# Substitutions in a minibinder against a bacterial HTH MerR-type domain-containing protein

The binder covered a two-part surface on its target, a bacterial HTH MerR-type domain-containing protein. One part was an N-terminal patch of tyrosines bordered by charged residues. The other was a face of the C-terminal helix, where leucines and isoleucines ran between glutamates and lysines, together with the loop leading into that helix.

Target sequence: MDIKKLYYSIGEVSKMTGLKQYVLRYWETEFKQLKPQKNRSGNRTYRQADIDTILTIKSLLYDKKFTIVGARKQLNSGVEGMGDGEEGSTSSGMSEKQKTALGEIKEELQKILDIIAE

Starting binder, 82 residues: SLKKNKRIIKLAKKVIKKAKILIEENMGSGLSDEEDEIISELIDIVPILIPFERYLRKGEDSEYYEAYIRELTKKIRKFLNQ

Predicted starting complex, target first:
């Protein structure tokens, strides 16, 4: 019987799952079932149950091609939903469309700052 | 004022929608380190924007609201390199 490590850092989980750390942080915001604790320094600490949840989400999104909305419904209801998969197109970095969208996001965030400061 | 709050809520909803699309399109590999950091920072902004509408609609005037605005401003400024 192997003794399991009690806590894993986000970096360790990233290596174990093959997911980038920001993907893990994003899934925390999108899936209520994934709520790792934070230590005194504010860093995420994962337990085995959190890792099992991450692997389930990974399977739904990457293997079964669910959208995040579809995967959330699947996890919440336990009933198999319809996946409408869209794989990210990341083979060469951000497209011109994506760079334009980023610029629009930056402009809109600046407007929010300006309004707050009025 | 009520007009100020409505303007912020409308912009926040637009940012959240666009940001989620951009994030989800780029969750795979293939980004440069700089692009990864941009997506990472955007992921940190979205959850702070989400409760903004609730605070503004209720008109809360509290230390919690002031601290929230301060944190949101700090994260936006960092993202914009200001």
């Amino acid at each position: 019987m192997d003794i399991k490590k009690l806590y894993y850092s986000i970096g360790e989980v990233s290596k174990m799952t093959g997911l980038k750390q920001y993907v893990l942080r994003y899934w925390e915001t999108e899936f209520k079932q994934l709520k790792p604790q934070k230590n005194r320094s504010g860093n995420r600490t994962y337990r085995q149950a959190d890792i099992d949840t991450i692997l389930t989400i990974k399977s739904l999104l990457y293997d079964k091609k669910f959208t995040i909305v579809g995967a959330r419904k699947q996890l919440n209801s336990g009933v198999e939903g319809m996946g409408d998969g869209e794989e990210g197109s990341t083979s060469s970095g951000m497209s011109e469309k994506q760079k334009t969208a980023l610029g629009e996001i930056k402009e809109e965030l600046q407007k929010i700052l300006d309004i707050i400061a009025e | 004022s009520l007009k100020k709050n409505k303007r912020i809520i409308k912009l926040a909803k637009k940012v959240i929608k666009k940001a989620k699309i951009l994030i989800e399109e780029n969750m795979g590999s293939g980004l440069s380190d700089e692009e990864d950091e941009i997506i990472s920072e955007l992921i940190d902004i979205v959850p702070i924007l989400i409760p903004f509408e609730r605070y503004l609609r209720k008109g809360e005037d509290s230390e919690y609201y002031e601290a929230y605005i301060r944190e949101l401003t700090k994260k936006i400024r960092k993202f914009l390199n200001q």

Binder helices 1 and 2 reached the patch around target Tyr22 and Tyr26, and all three binder helices met the target's C-terminal helix between Gln98 and Ile116. All structures and changes in binding described here were computed, and none was measured. Each design added one substitution to the best design so far.

## Design 1: p.Arg70Lys

The substitution p.Arg70Lys, in binder helix 3, left predicted binding essentially unchanged. Neither arginine nor lysine made a lasting contact with the target, and the exchange preserved the positive charge. The starting binder was kept.

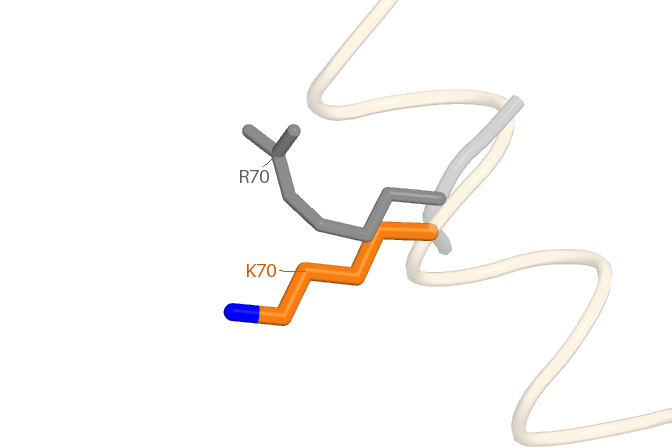
The site of p.Arg70Lys, with the old side chain in gray and the new in orange; target residues, blue in close-ups, are too distant to appear here. Here and below, any dashes link polar atoms that lie close in one sampled model; the discussion ignores those that don't recur across predictions.

## Design 2: p.Val15His

With p.Val15His, in binder helix 1, predicted binding was far weaker. Valine had rested against target Glu108 and Leu109. Histidine instead hydrogen-bonded to Glu108 and lay against target Lys111 and Ile112, and the binder shifted on the target. Contacts appeared elsewhere, including binder Phe52 with target Ile116, but binder Leu11, Glu25 and Met27 lost their respective contacts with target Glu108, Gln98 and Ile68.

The larger, polar ring probably did not fit where a compact hydrophobic side chain had let the helices sit close together. Val15 was retained.

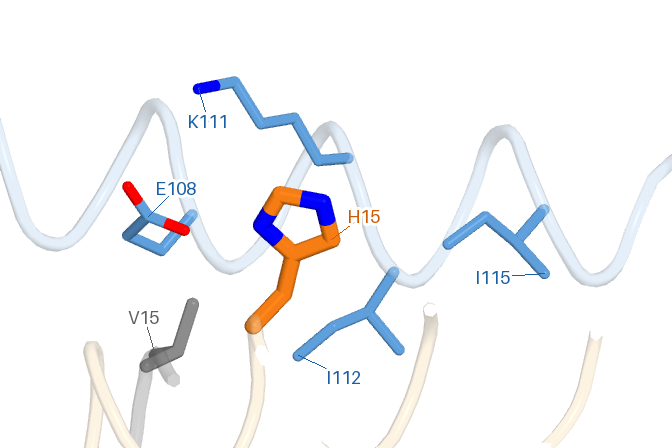
The site of p.Val15His with target Glu108, Lys111, Ile112 and Ile115, the old binder superimposed on the new pose.

## Design 3: p.Leu42Gln

The design carrying p.Leu42Gln, in binder helix 2, ranked worse than the starting binder. Leucine had packed against target Ile105, whereas glutamine lay against target Leu102. Binder Lys20 and Met27 gained contacts with target Tyr26 and Trp27, respectively, but binder Leu11 and Lys18 parted from target Glu108. A likely cause of the decline was the cost of placing a polar amide against aliphatic side chains, which cannot replace its hydrogen bonds to water. Leu42 stayed.

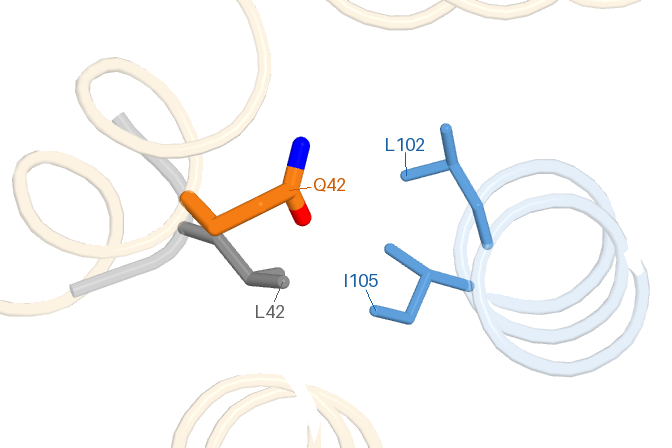
The substitution p.Leu42Gln beside target Leu102 and Ile105.

## Design 4: p.Pro47Ile

Predicted binding became stronger with p.Pro47Ile, in binder helix 2. Proline had made no consistent contact, while isoleucine packed against target Arg25. Binder Lys20 also gained a contact with target Tyr26, although binder Gly30 lost its backbone hydrogen bond to target Gly93, and binder Glu35 its packing against target Met94.

Isoleucine may have helped by covering the aliphatic portion of the arginine. Removing proline, which cannot donate a backbone hydrogen bond, may also have steadied the helix, and this design did not separate the two effects. It became the best design so far.

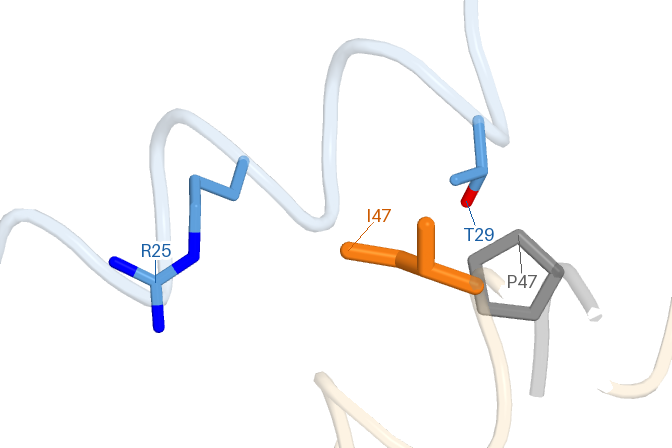
The substitution p.Pro47Ile with target Arg25 and Thr29.

## Design 5: p.Glu35Asp

Introducing p.Glu35Asp into binder helix 2 made no appreciable difference to the ranking. In the best design so far, glutamate hydrogen-bonded to the backbone of target Met94. The shorter aspartate kept the negative charge and packed against that methionine instead, apparently an even trade. The substitution was not carried forward.

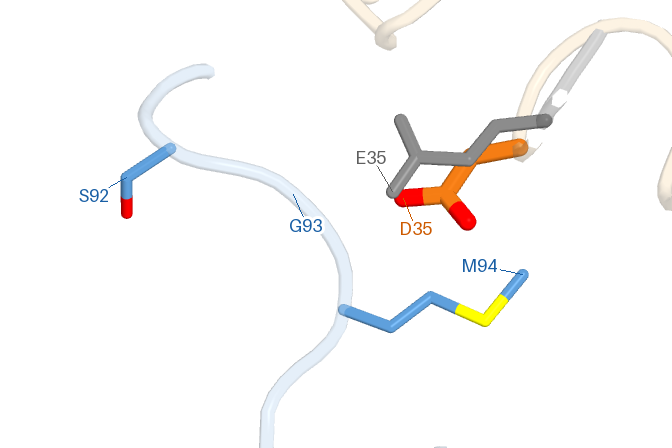
The substitution p.Glu35Asp near target Ser92, Gly93 and Met94.

## Design 6: p.Gln82Leu

At the binder's C-terminus, p.Gln82Leu ranked about level with the best design so far. Glutamine had formed a hydrogen bond with target Gln110, and leucine found no regular partner. A hydrogen bond at a chain end may be worth little, since termini tend to be mobile and water competes for their polar groups. Gln82 was kept.

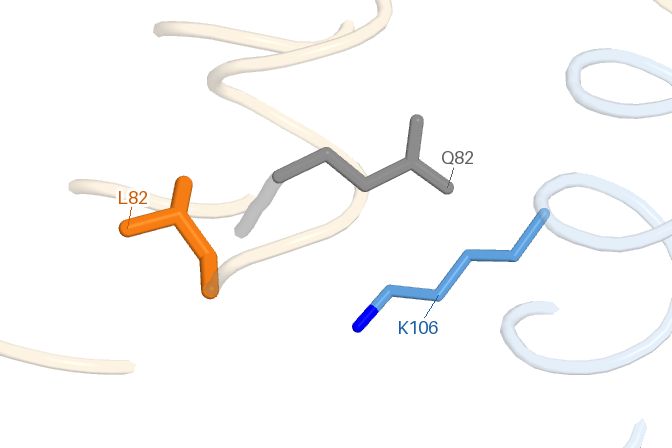
The site of p.Gln82Leu with target Lys106, the old binder superimposed on the new pose.

## Design 7: p.Ile43Val

The design with p.Ile43Val, in binder helix 2, ranked better than the best design so far. Isoleucine and valine both lay against target Tyr22 and Tyr26, so the contacts did not explain the gain. Valine keeps the branched hydrophobic shape with one less methylene group and may have fitted the aromatic rings with less crowding. This design, carrying both Val43 and Ile47, became the best design so far.

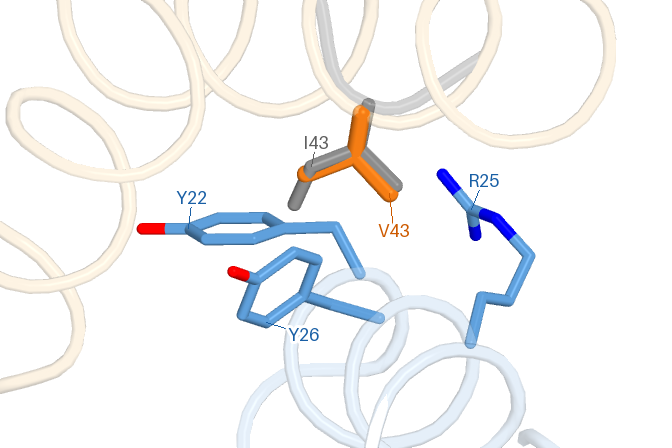
The substitution p.Ile43Val with target Tyr22, Arg25 and Tyr26.

## Design 8: p.Ser29Met

Predicted binding held steady after p.Ser29Met, in the loop between binder helices 1 and 2. Serine had only grazed target Lys20 and Ser91, and methionine merely brushed target Ser89. The longer hydrophobic side chain seemed to find no pocket to fill, and it was not adopted.

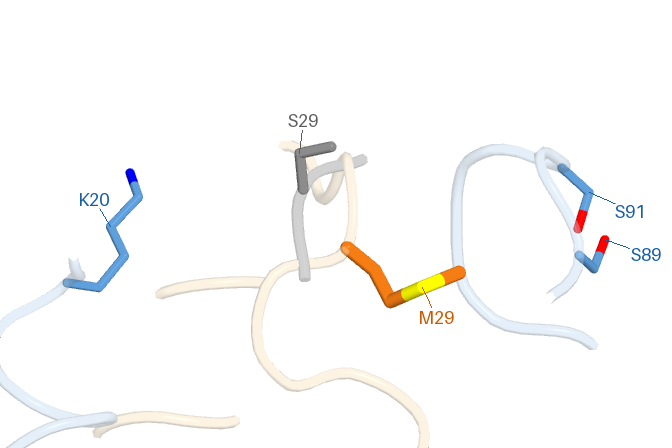
The substitution p.Ser29Met near target Lys20, Ser89 and Ser91.

## Design 9: p.Ile39Leu

The substitution p.Ile39Leu, in binder helix 2, had little effect on the ranking. Like isoleucine, leucine spanned target Tyr22 and Met94, linking the tyrosine patch to the loop before the C-terminal helix. A change of branching thus appeared to be tolerated when size and hydrophobicity were preserved. Ile39 remained.

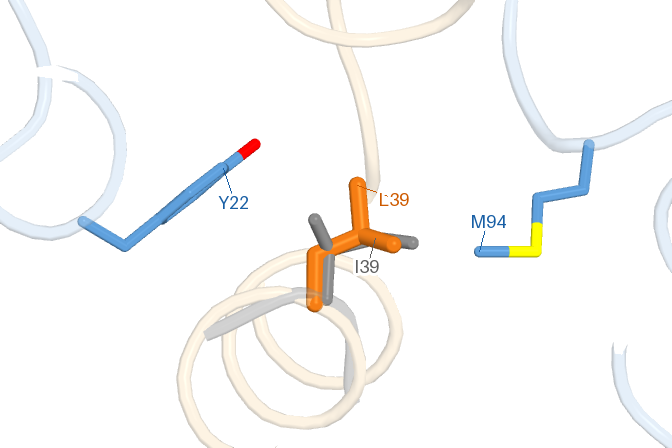
The substitution p.Ile39Leu with target Tyr22 and Met94.

## Design 10: p.Ser40Glu

With p.Ser40Glu, in binder helix 2, predicted binding was about as strong as before. Both side chains touched target Tyr22, and serine's hydrogen bond to target Arg25 became a salt bridge. Binder Asp44 already paired with that arginine, so another carboxylate may have gained too little to outweigh the cost of shedding water. Ser40 was retained.

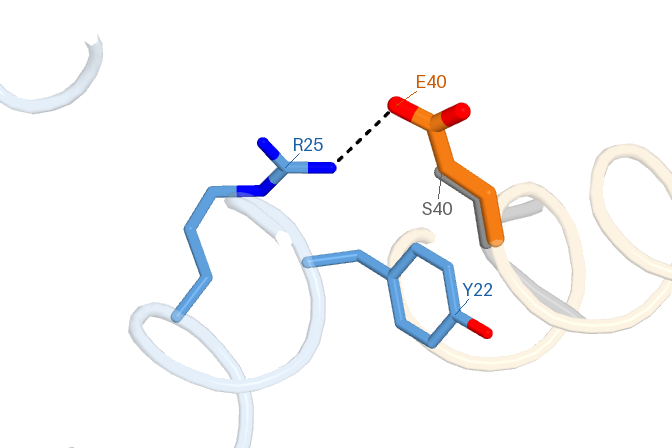
The substitution p.Ser40Glu beside target Tyr22 and Arg25.

## Design 11: p.Ala19Gly

The ranking scarcely moved with p.Ala19Gly, in binder helix 1. Alanine and glycine each made only marginal contact with target Ile105, suggesting that the methyl group contributed little to the interface. Glycine generally destabilizes helices, but no clear penalty appeared here. Ala19 was kept.

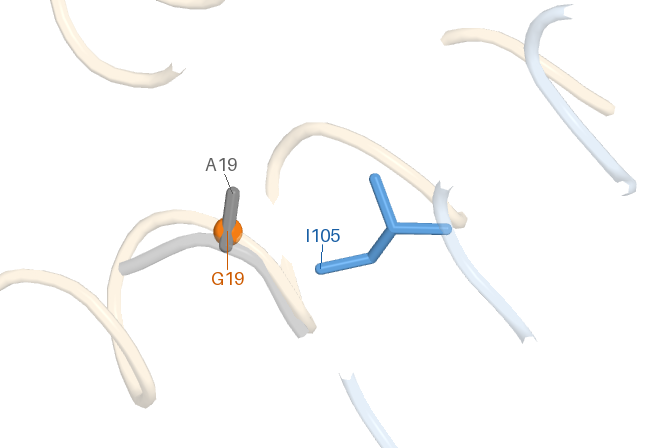
The substitution p.Ala19Gly near target Ile105.

## Design 12: p.Ile69Val

In binder helix 3, p.Ile69Val was neutral for predicted binding. Valine still reached target Ile116, at the far end of the C-terminal helix, so isoleucine's extra carbon appeared unnecessary for that hydrophobic contact. The best design so far was unchanged.

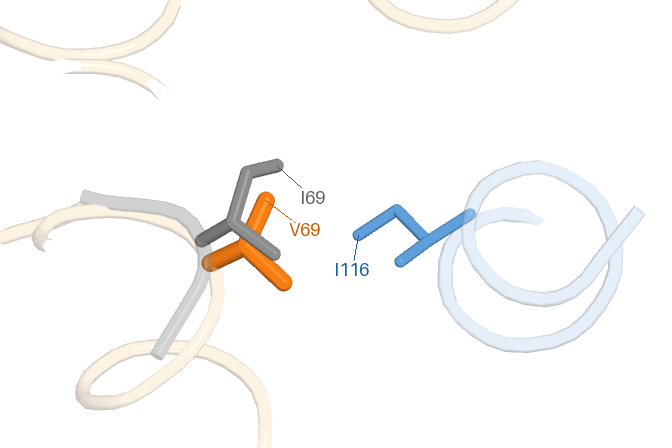
The substitution p.Ile69Val with target Ile116.

## Design 13: p.Ile39Val

Predicted binding became weaker with p.Ile39Val, in binder helix 2. Valine kept isoleucine's contact with target Tyr22 but no longer reached target Met94. Packing also changed along the target's C-terminal helix: binder Leu22, Leu42 and Ile69 gained contacts there, while binder Leu11 and Lys18 stopped packing against target Glu108, and binder Ile45 against target Leu109.

Isoleucine and leucine had both reached Met94 and ranked alike, so valine was probably too short for this position. The same shortening had helped at binder position 43 and been neutral at 69, where valine kept its partners. Ile39 was retained.

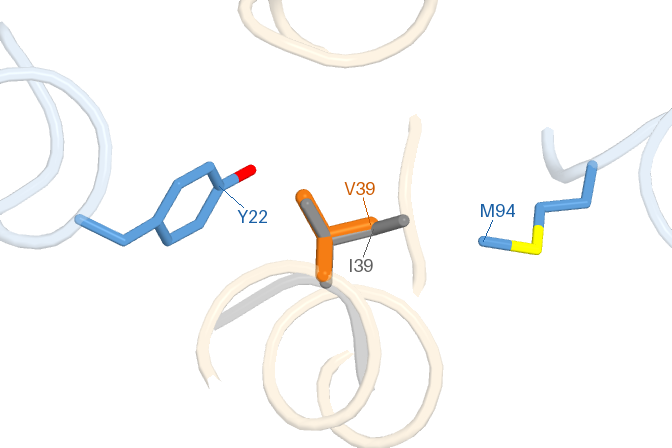
The substitution p.Ile39Val with target Tyr22 and Met94.

## Design 14: p.Phe79Leu

The design bearing p.Phe79Leu, in binder helix 3, ranked about the same as the best design so far. The aromatic ring had covered target Leu102, Lys106 and Leu109, whereas leucine touched only Lys106. The contacts did not reveal why this loss of hydrophobic packing cost so little. Phe79 stayed.

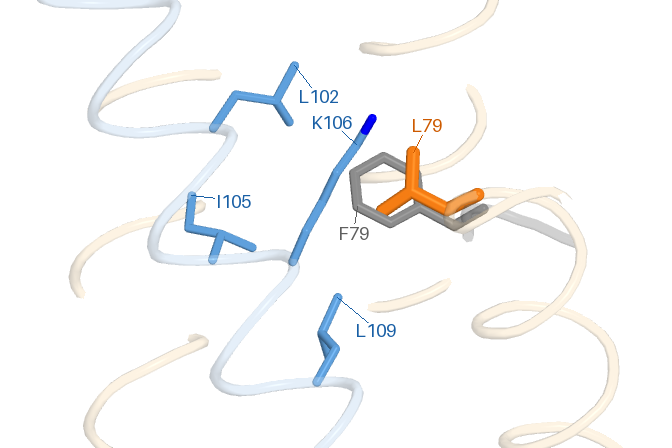
The substitution p.Phe79Leu with target Leu102, Ile105, Lys106 and Leu109.

## Design 15: p.Lys4Arg

No clear change in predicted binding followed p.Lys4Arg, near the start of binder helix 1. Lysine had hydrogen-bonded to the backbone of target Ile115, Ile116 and Glu118 and rested against both isoleucines. Arginine kept the charge but only the packing against Ile115. Those hydrogen bonds, at the end of the target chain, may have been too exposed to matter much. The substitution was set aside.

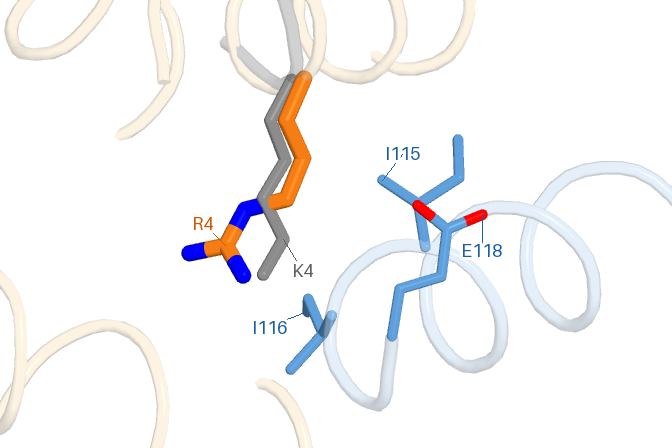
The substitution p.Lys4Arg beside target Ile115, Ile116 and Glu118.

## Design 16: p.Phe79Ile

The substitution p.Phe79Ile, in binder helix 3, left the ranking much as it was. Isoleucine only skimmed target Lys106 and Leu109, while phenylalanine had packed against both and against target Leu102. Together with the leucine variant, this suggested that the aromatic ring was dispensable, at least when another hydrophobic residue replaced it. Phe79 was again kept.

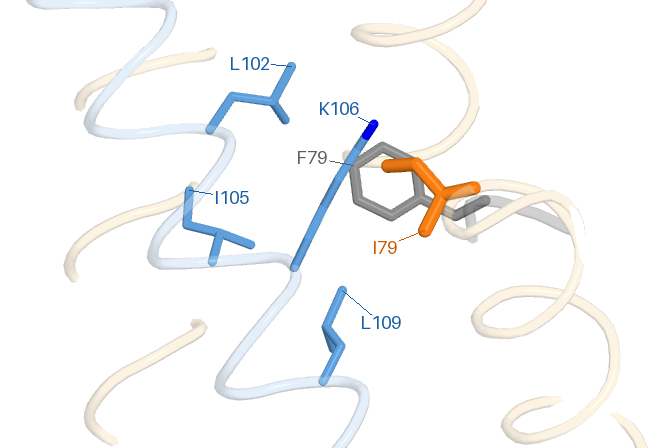
The substitution p.Phe79Ile with target Leu102, Ile105, Lys106 and Leu109.

## Design 17: p.Lys18Leu

Predicted binding was little altered by p.Lys18Leu, in binder helix 1. Lysine had formed salt bridges with target Glu104 and Glu108 and lain against target Ile105 and Glu108. Leucine packed against Glu104 and Ile105, and binder Leu11 lost contact with Glu108. Nonpolar packing may have offset the missing charge pairs, or these may have contributed little. Lys18 was retained.

Contacts with target Glu108 had also been lost in designs 3 and 13. Their harmless loss here made the changes at binder positions 42 and 39 themselves the likelier causes of those declines.

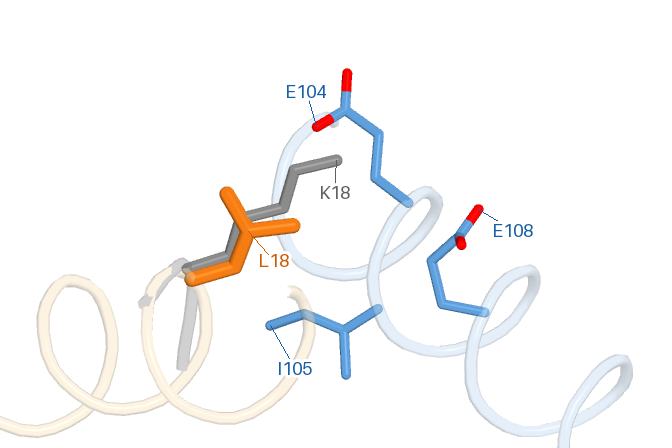
The substitution p.Lys18Leu with target Glu104, Ile105 and Glu108.

## Design 18: p.Arg7Tyr

With p.Arg7Tyr, in binder helix 1, the design ranked on a par with the best design so far. Tyrosine preserved arginine's packing against target Ile115 but not its salt bridge to target Glu118. Binder Lys4 also lost hydrogen bonds and packing near the target's C-terminus, while binder Arg77 gained a contact with target Leu113. As in design 15, polar contacts at this end seemed expendable. Arg7 remained.

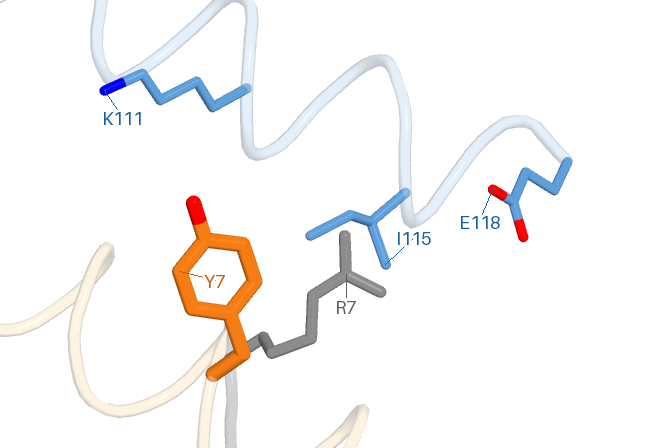
The substitution p.Arg7Tyr near target Lys111, Ile115 and Glu118.

## Design 19: p.Ser29Tyr

In the loop after binder helix 1, p.Ser29Tyr produced no notable change in predicted binding. Serine's faint contacts with target Lys20 and Ser91 gave way to a similarly faint one with target Tyr62. Like methionine, tyrosine apparently added bulk without engaging the target, and it was not adopted.

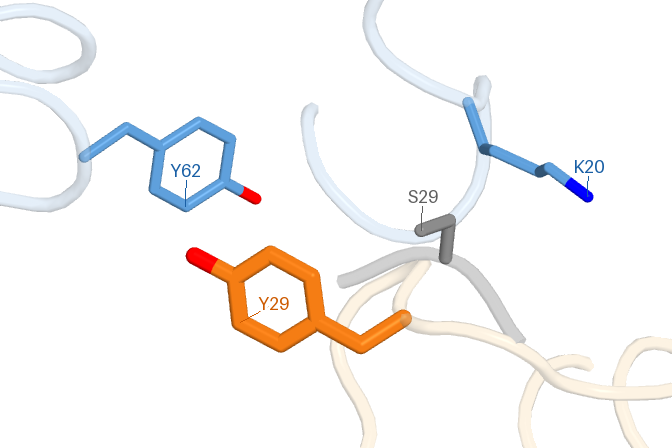
The substitution p.Ser29Tyr near target Lys20 and Tyr62.

## The design carrying p.Ile43Val and p.Pro47Ile

Design 7 was the best overall. With its two substitutions in helix 2, both facing the target's N-terminal patch, it ranked far better than the starting binder, and its interface was predicted with confidence.

Final binder sequence: SLKKNKRIIKLAKKVIKKAKILIEENMGSGLSDEEDEIISELVDIVIILIPFERYLRKGEDSEYYEAYIRELTKKIRKFLNQ

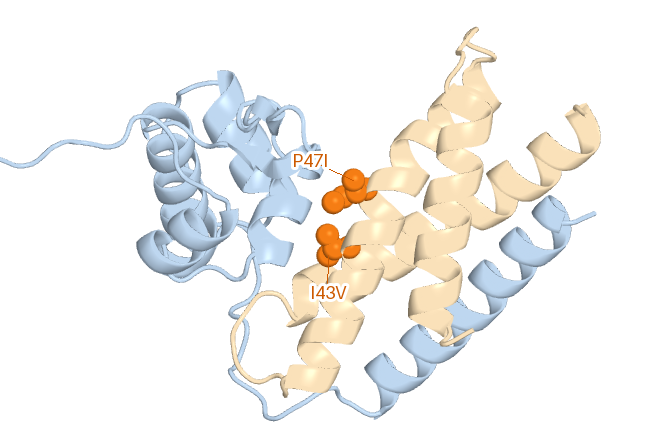
The final complex, with the target in pale blue, the binder in pale orange and the side chains from p.Ile43Val and p.Pro47Ile as orange spheres.

## What the predictions favored for this target

Along the target's C-terminal helix, the predictions favored aliphatic side chains: a compact valine at binder position 15, against target Glu108 and Leu109, and leucine at 42, against target Ile105. At the tyrosine patch, they favored hydrophobic residues of a particular size. Binder position 39 did best with isoleucine or leucine, long enough to span target Tyr22 and Met94. Position 43 favored the smaller valine against target Tyr22 and Tyr26, and position 47 favored isoleucine over proline beside target Arg25.

Other modelled contacts, including binder Leu11 with target Ile112, binder Asp36 with target Lys20 and binder Asp44 with target Arg25, were never tested by substitution, so their importance remained unknown. The substitutions tried at binder positions 4, 7, 18, 19, 29, 35, 40, 69, 70, 79 and 82 made little difference, even when they added or removed a salt bridge.

Overall, the predictions favored well-fitted hydrophobic packing over additional polar contacts. They argued against a bulky polar residue at binder position 15, a polar one at 42, a shortened side chain at 39 and proline at 47.